# Shaping a minibinder for a KH domain-containing protein

The target is a KH domain-containing protein from an Acidimicrobiaceae bacterium.

Target sequence: MSDEQDFNTVEPEPTQAINLLTYLGHSMVSANEAVEVEWTRTGNTVKFTVYVPSADMGKVIGKGGRIANAIRTLVRVAGAKDGVETSVEFSEAR

Starting binder: SIKKALLNEITSDLKKLLEFLMVVAAMRDEEDAKKLREEIENALEDETKSLEELIDVAAKVLKSLGKKYAGDPLFKKAAEFYKEIMEVKAKLQ

A model of the two together, with the target as the first chain:
């Protein structure tokens, strides 16, 4: 019981969801560090935007959006551990 | 009925497992992994597939991915989920 007082008054980052999305993005995109994960928080909801090179977008989205939807499900589980609701959007990198 | 509802739940969990396996396969650029991903997609799109046919696809994909990725944390979670689904199904004999 060493965690009697977590005096962290700023909103905590949704670390588990961030780490999962970063891991998946870098694993699925063969380019070096072209993948970026940004997030904004409104209340208890975190909106993630994952920037993916256009050449890799089809791989990340998958046929009928099935891979993207599976990623959203995995992120929802990780977000629950962070205490947040999540949404994930995939956008083209510059 | 209760048995019917449990079989529907098993089918639903199996489809979630197949979606999870698609993500594991998509993390790889190898030709074999791309073929496994396509096989999963086709199985999920085919509404005529039976529970046993979906089990066969999942088992095949787990076996193929396990040859190279047995140590991957996401693969291990998928294999554990498959085992849990099969344990529940076995109780419905």
């Amino acid at each position: 019981m060493s965690d009697e007082q977590d005096f962290n008054t700023v909103e905590p980052e949704p670390t588990q969801a961030i780490n999962l999305l970063t891991y998946l993005g870098h694993s699925m995109v063969s380019a070096n560090e072209a993948v970026e994960v940004e997030w904004t928080r409104t209340g208890n909801t975190v909106k993630f935007t994952v920037y993916v090179p256009s050449a890799d977008m089809g791989k990340v989205i998958g046929k009928g959006g099935r891979i993207a939807n599976a990623i959203r499900t995995l992120v929802r589980v990780a977000g629950a551990k962070d205490g947040v609701e999540t949404s994930v959007e995939f956008s083209e990198a510059r | 009925s209760i048995k019917k509802a449990l079989l529907n739940e098993i089918t639903s969990d199996l489809k979630k497992l197949l979606e999870f396996l698609m993500v594991v396969a998509a993390m790889r650029d190898e030709e074999d992994a791309k073929k496994l991903r396509e096989e999963i997609e086709n199985a999920l799109e085919d509404e005529t597939k039976s529970l046993e046919e979906l089990i066969d696809v999942a088992a095949k994909v787990l076996k193929s991915l396990g040859k190279k990725y047995a140590g991957d944390p996401l693969f291990k979670k998928a294999a554990e989920f498959y085992k849990e689904i099969m344990e529940v199904k076995a109780k419905l004999q």

All structures and outcomes here come from computation, not from measurement.

## Helix 1 and its neighbour, helix 2

Problem: What does Phe20Ile, in the binder's helix 1, do to the starting design?

Solution: Predicted binding is improved, and this variant becomes the current lead. Both side chains rest against target Leu74, so the smaller, branched isoleucine may simply fit better. Elsewhere, the binder's own Leu74 shifts from target Tyr23 to target Leu74, and binder Lys77 approaches the like-charged target Lys81.

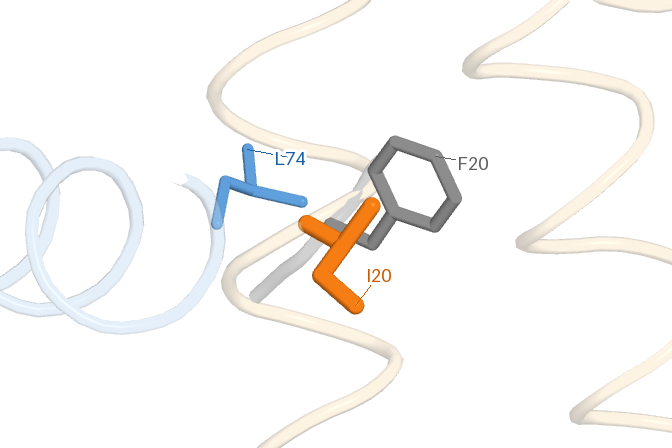
Phe20Ile beside target Leu74, with the old side chain gray, the new one orange and the target blue. The close-ups each come from a single predicted structure, whose polar contacts are dashed; only those that persist from model to model count as bonds in the text.

Problem: How does Met27Arg, farther along helix 1, fare?

Solution: The variant is predicted to bind more weakly. Methionine lies against target Tyr23, Leu24 and Ser27, a largely nonpolar patch that may accommodate a charge poorly. The new complex cannot be modelled reliably, so arginine's contacts are unknown.

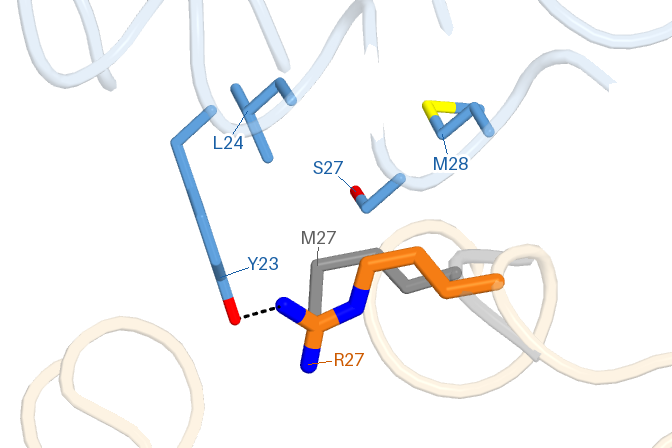
Met27Arg with target Tyr23, Leu24, Ser27 and Met28.

Problem: Does Arg37Lys in helix 2 make a difference?

Solution: Predicted binding is essentially unchanged, and the current lead stays. Arginine only grazes target Lys59 and Ile67, and lysine keeps the charge without making a lasting contact. The position appears peripheral.

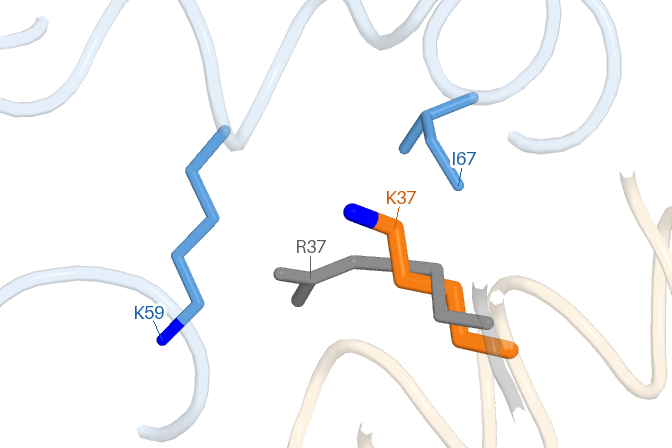
Arg37Lys with target Lys59 and Ile67.

Problem: What follows from Ala26Ile in helix 1 plus Leu44Glu in helix 2?

Solution: The pair is predicted to be damaging. Ala26 scarcely reaches target Met28, Lys59 and Ile67, while Leu44 brushes target Arg66. With no dependable placement for the variant, contacts cannot tell us which swap is responsible.

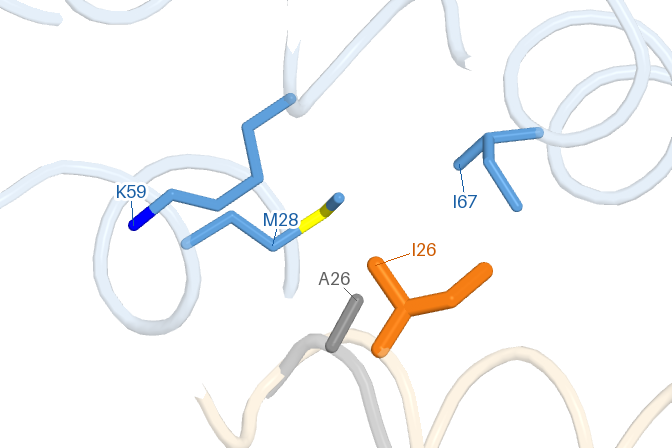
Ala26Ile with target Met28, Lys59 and Ile67.

## Around target Arg66, Leu74 and Tyr23

Problem: Suppose two binder side chains shorten, through Glu45Asp in helix 2 and Leu74Val in helix 4. What happens?

Solution: This variant is predicted to bind far more tightly and becomes the current lead. Glu45 only skims target Lys63 and Arg66, whereas Asp45 forms salt bridges with both, perhaps because its shorter chain positions the charge better. Val74 keeps the contact with target Leu74 and adds target Tyr23. Binder Pro73 also meets that tyrosine, and binder Val23 gains target Ile67. Neither swap can be credited alone.

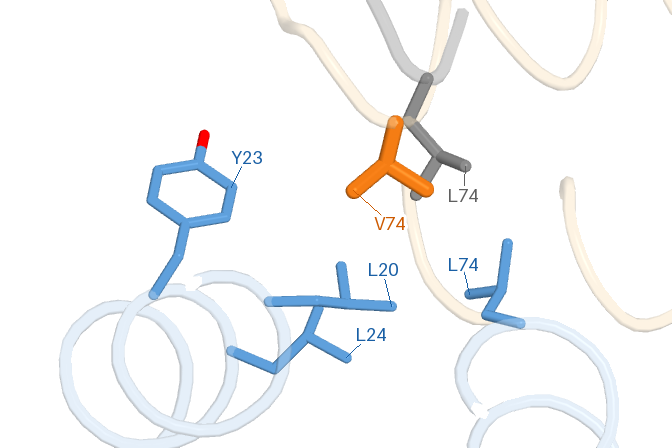
Binder Leu74Val with target Leu20, Tyr23, Leu24 and Leu74.

Problem: What if Ile20Phe restores the ring while Glu41Gln removes a charge from helix 2?

Solution: Predicted binding is reduced. Phe20 reaches target Thr73 as well as Leu74, and Gln41 settles against target Arg66, which glutamate hardly touched. Binder Val23 moves from target Ile67 to Ala70 and Ile71. The ring may displace helix 1, so extra contacts need not mean a better fit.

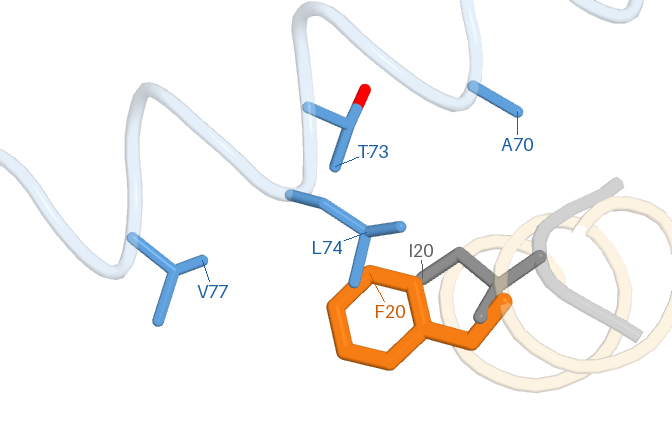
Ile20Phe with target Ala70, Thr73, Leu74 and Val77.

Problem: How does trimming helix 1 with Glu19Asp and Ile20Val turn out?

Solution: Weaker binding is predicted. Either acid at position 19 sits loosely by target Arg66 and Ala70, and Val20 still meets target Leu74. Binder Val23 trades target Ile67 for Ala70, but the swapped residues' own contacts offer little explanation.

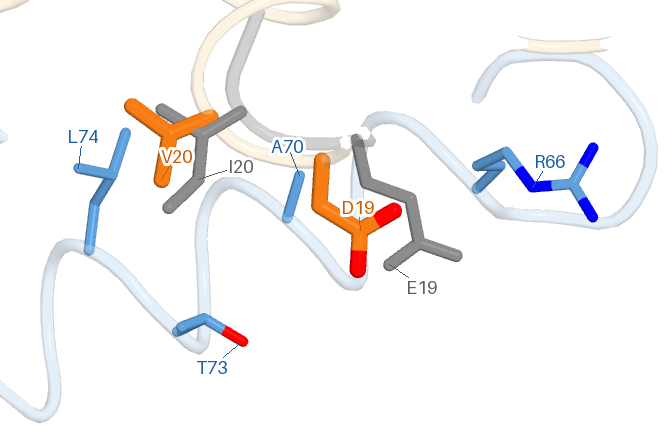
Ile20Val and Glu19Asp with target Arg66, Ala70, Thr73 and Leu74.

Problem: What would you expect of Met27Tyr with Glu41Val?

Solution: The swaps are predicted to be tolerated, with no clear gain, and are not kept. Tyr27 retains methionine's contacts with target Ser27 and Met28, loses Tyr23 and Leu24, and adds a backbone hydrogen bond with target Lys59. Val41 leans on target Arg66 as binder Leu44 leaves it. Gains and losses may cancel.

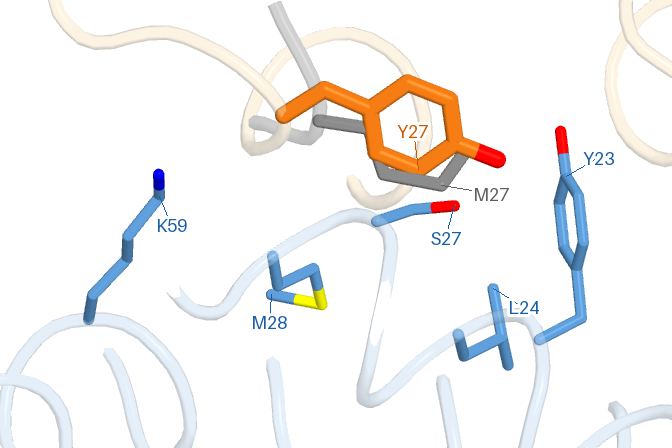
Met27Tyr with target Tyr23, Leu24, Ser27, Met28 and Lys59.

Problem: And Glu41Trp with Leu44Ile, both in helix 2?

Solution: This variant is predicted to bind more weakly. Tryptophan covers target Lys63 and Arg66 more fully than glutamate, but cannot offset their charge. Ile44 largely loses leucine's contact with that arginine, and binder Val23 leaves target Ile67. Either swap could be at fault.

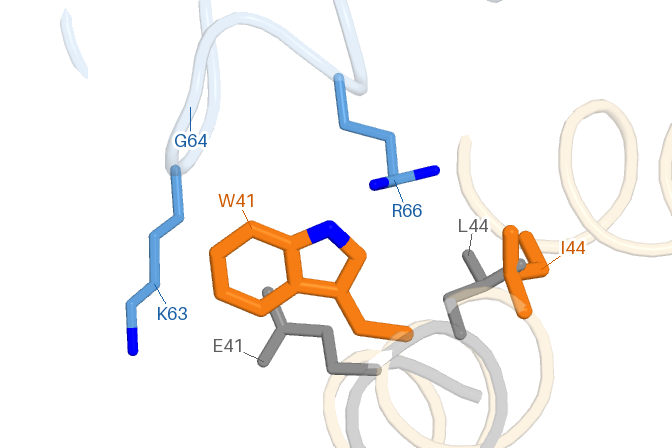
Glu41Trp and Leu44Ile with target Lys63, Gly64 and Arg66.

Problem: What if Leu44Ile is paired instead with Glu19Arg?

Solution: Predicted binding is sharply reduced. Arg19 rests on target Ala70, which glutamate only brushed, while Ile44 loses target Arg66 and finds no stable partner. Reversing a charge near Arg66 plausibly adds to the cost, though Glu19Arg is never tested alone.

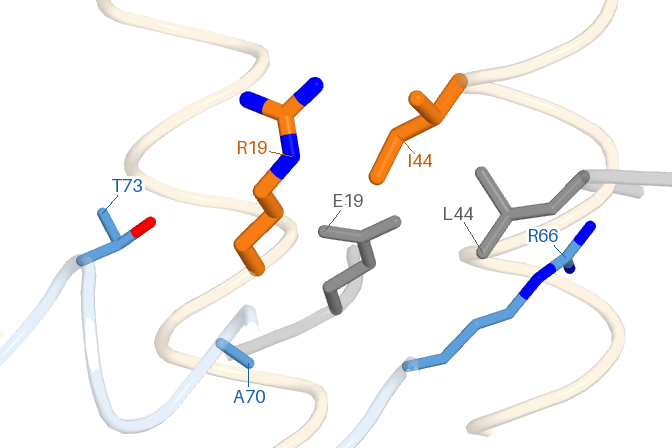
Glu19Arg and Leu44Ile with target Arg66, Ala70 and Thr73.

Problem: How does Met27Arg fare now that the current lead carries Asp45 and Val74?

Solution: It is again predicted to be damaging. Arginine hydrogen-bonds to target Tyr23 and Ser27 and still touches Met28, but lacks methionine's contact with target Leu24. The new bonds may not repay the cost of drawing a charged group out of water.

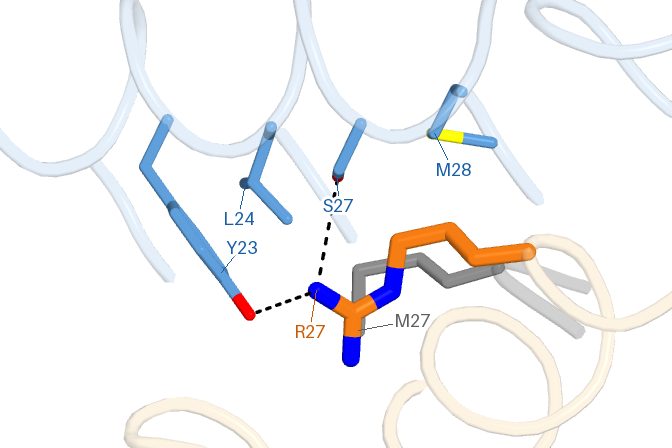
Met27Arg among target Tyr23, Leu24, Ser27 and Met28.

Problem: What comes of combining Ile20Phe with Asp45Lys?

Solution: Binding is predicted to weaken. Phe20 touches target Val77 in addition to Leu74, but Lys45 forfeits the salt bridges to target Lys63 and Arg66 and brings a positive charge to that area. That is a likely cost, although phenylalanine is already the less favored residue at position 20.

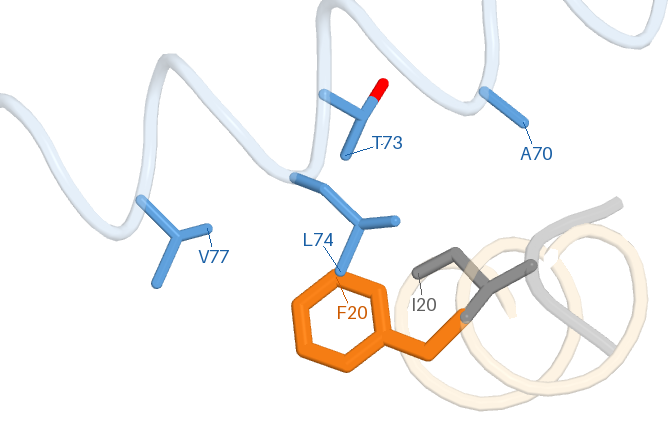
Ile20Phe near target Ala70, Thr73, Leu74 and Val77.

Problem: What about Ile20Thr with Asp72Glu, in the loop before helix 4?

Solution: Predicted binding is reduced. Smaller, polar threonine only grazes target Ala70 and Leu74, giving up isoleucine's nonpolar packing. Glu72 preserves the hydrogen bond to target Tyr23 but no longer lies against it as aspartate does. Both losses may contribute.

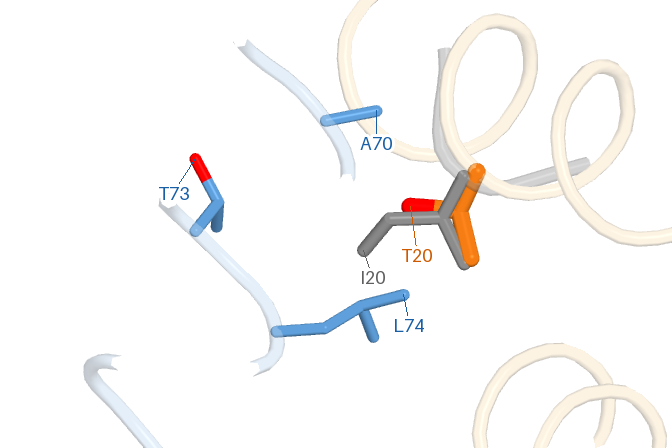
Ile20Thr with target Ala70, Thr73 and Leu74.

## The face of helix 2

Problem: What does Leu44Lys do by itself?

Solution: The variant is predicted to bind more weakly. Leucine lies along target Arg66, whereas lysine puts a positive charge beside it. Repulsion probably outweighs the contacts gained elsewhere, such as binder Lys16 on target Thr73.

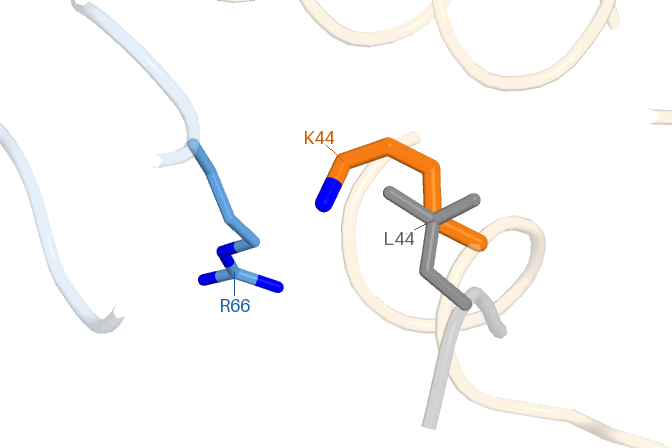
Leu44Lys beside target Arg66.

Problem: And Glu41Thr alone?

Solution: The swap is predicted to be damaging. Glutamate is in marginal contact with target Lys63 and Arg66, threonine with only the latter. Charges attract at a distance, so losing the acid may matter. The earlier Val41 variant loses it too, but its packing or its accompanying swap may compensate.

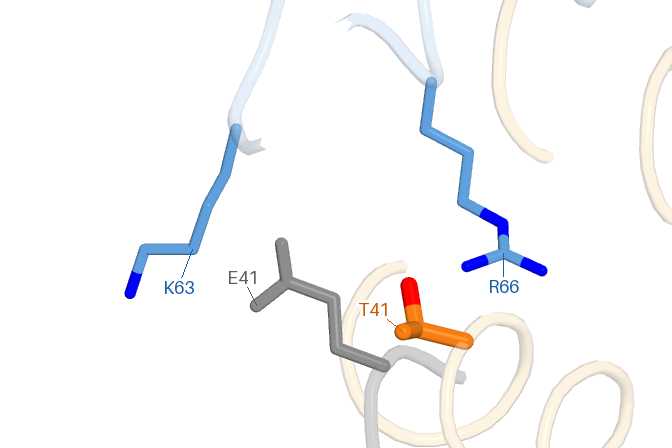
Glu41Thr with target Lys63 and Arg66.

## Helices 1 and 4

Problem: How do Ala26Met in helix 1 and Lys77Ile in helix 4 act together?

Solution: They are predicted to be advantageous, and both enter the current lead. Methionine nestles against target Met28, Lys59 and Ile67, which alanine hardly reaches. Its flexible chain may fit more easily than the branched isoleucine tried earlier alongside Leu44Glu. Ile77 removes a positive charge near target Lys81 and adds nonpolar contact with target Leu74 and Val77. Their contributions cannot be separated.

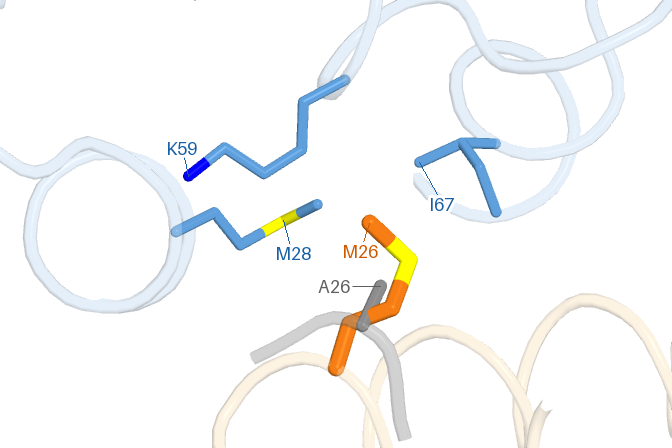
Ala26Met with target Met28, Lys59 and Ile67.

Problem: In this setting, what do Met27Arg and the helix 4 swap Phe81Tyr do?

Solution: Predicted binding is reduced. Arg27 keeps methionine's contacts with target Tyr23 and Ser27, adds Met28 and hydrogen-bonds to that tyrosine, but binder Asp72 and Val74 lose their hold on it. Binder position 81 has no lasting target contact in either form, so arginine, unfavorable by itself earlier, is the likelier cause.

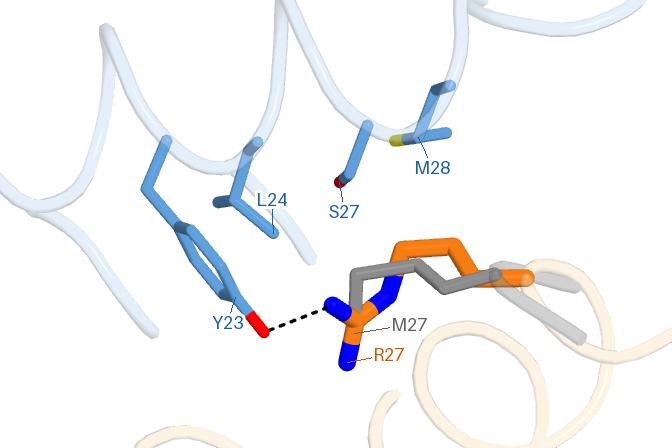
Met27Arg alongside target Tyr23, Leu24, Ser27 and Met28.

## The whole interface

The best design carries Phe20Ile, Ala26Met, Glu45Asp, Leu74Val and Lys77Ile. It is predicted to bind far more tightly than the starting binder, and its interface is modelled with confidence.

Final binder: SIKKALLNEITSDLKKLLEILMVVAMMRDEEDAKKLREEIENALDDETKSLEELIDVAAKVLKSLGKKYAGDPVFKIAAEFYKEIMEVKAKLQ

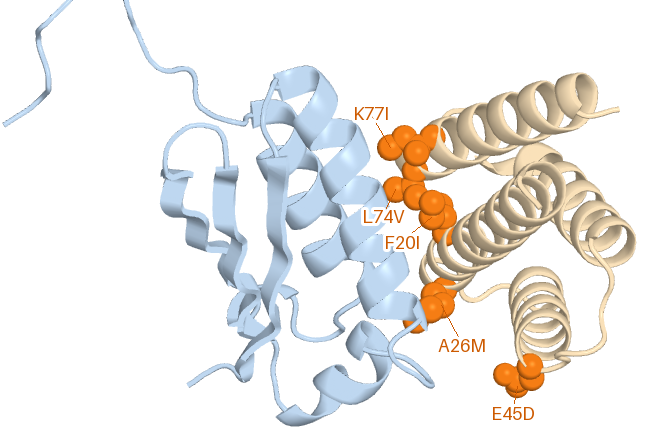
The final complex, with the target pale blue, the binder pale orange and the side chains that differ from the start as orange spheres.

The predictions favor well-fitted nonpolar side chains on binder helices 1 and 4. Ile20 sits on target Ala70, Thr73 and Leu74, while binder Met22, Val23 and Met26 gather around target Ile67. Binder Val74 and Ile77 also cover target Leu74. Target Tyr23 is held by binder Met27, Pro73 and Val74, with a hydrogen bond from Asp72.

On helix 2, they favor acids facing the target's positive charges. Asp45 pairs with target Lys63 and Arg66, and in the final model binder Glu41 also forms a salt bridge with that arginine, with Leu44 packed alongside. The support for Met26, Asp45, Val74 and Ile77 comes from paired swaps.

The predictions argue against arginine at binder position 27, lysine at 44, threonine at 41 and phenylalanine at 20. Less directly, they also discourage positive charges at 19 and 45, and shrinking Ile20 to valine or threonine.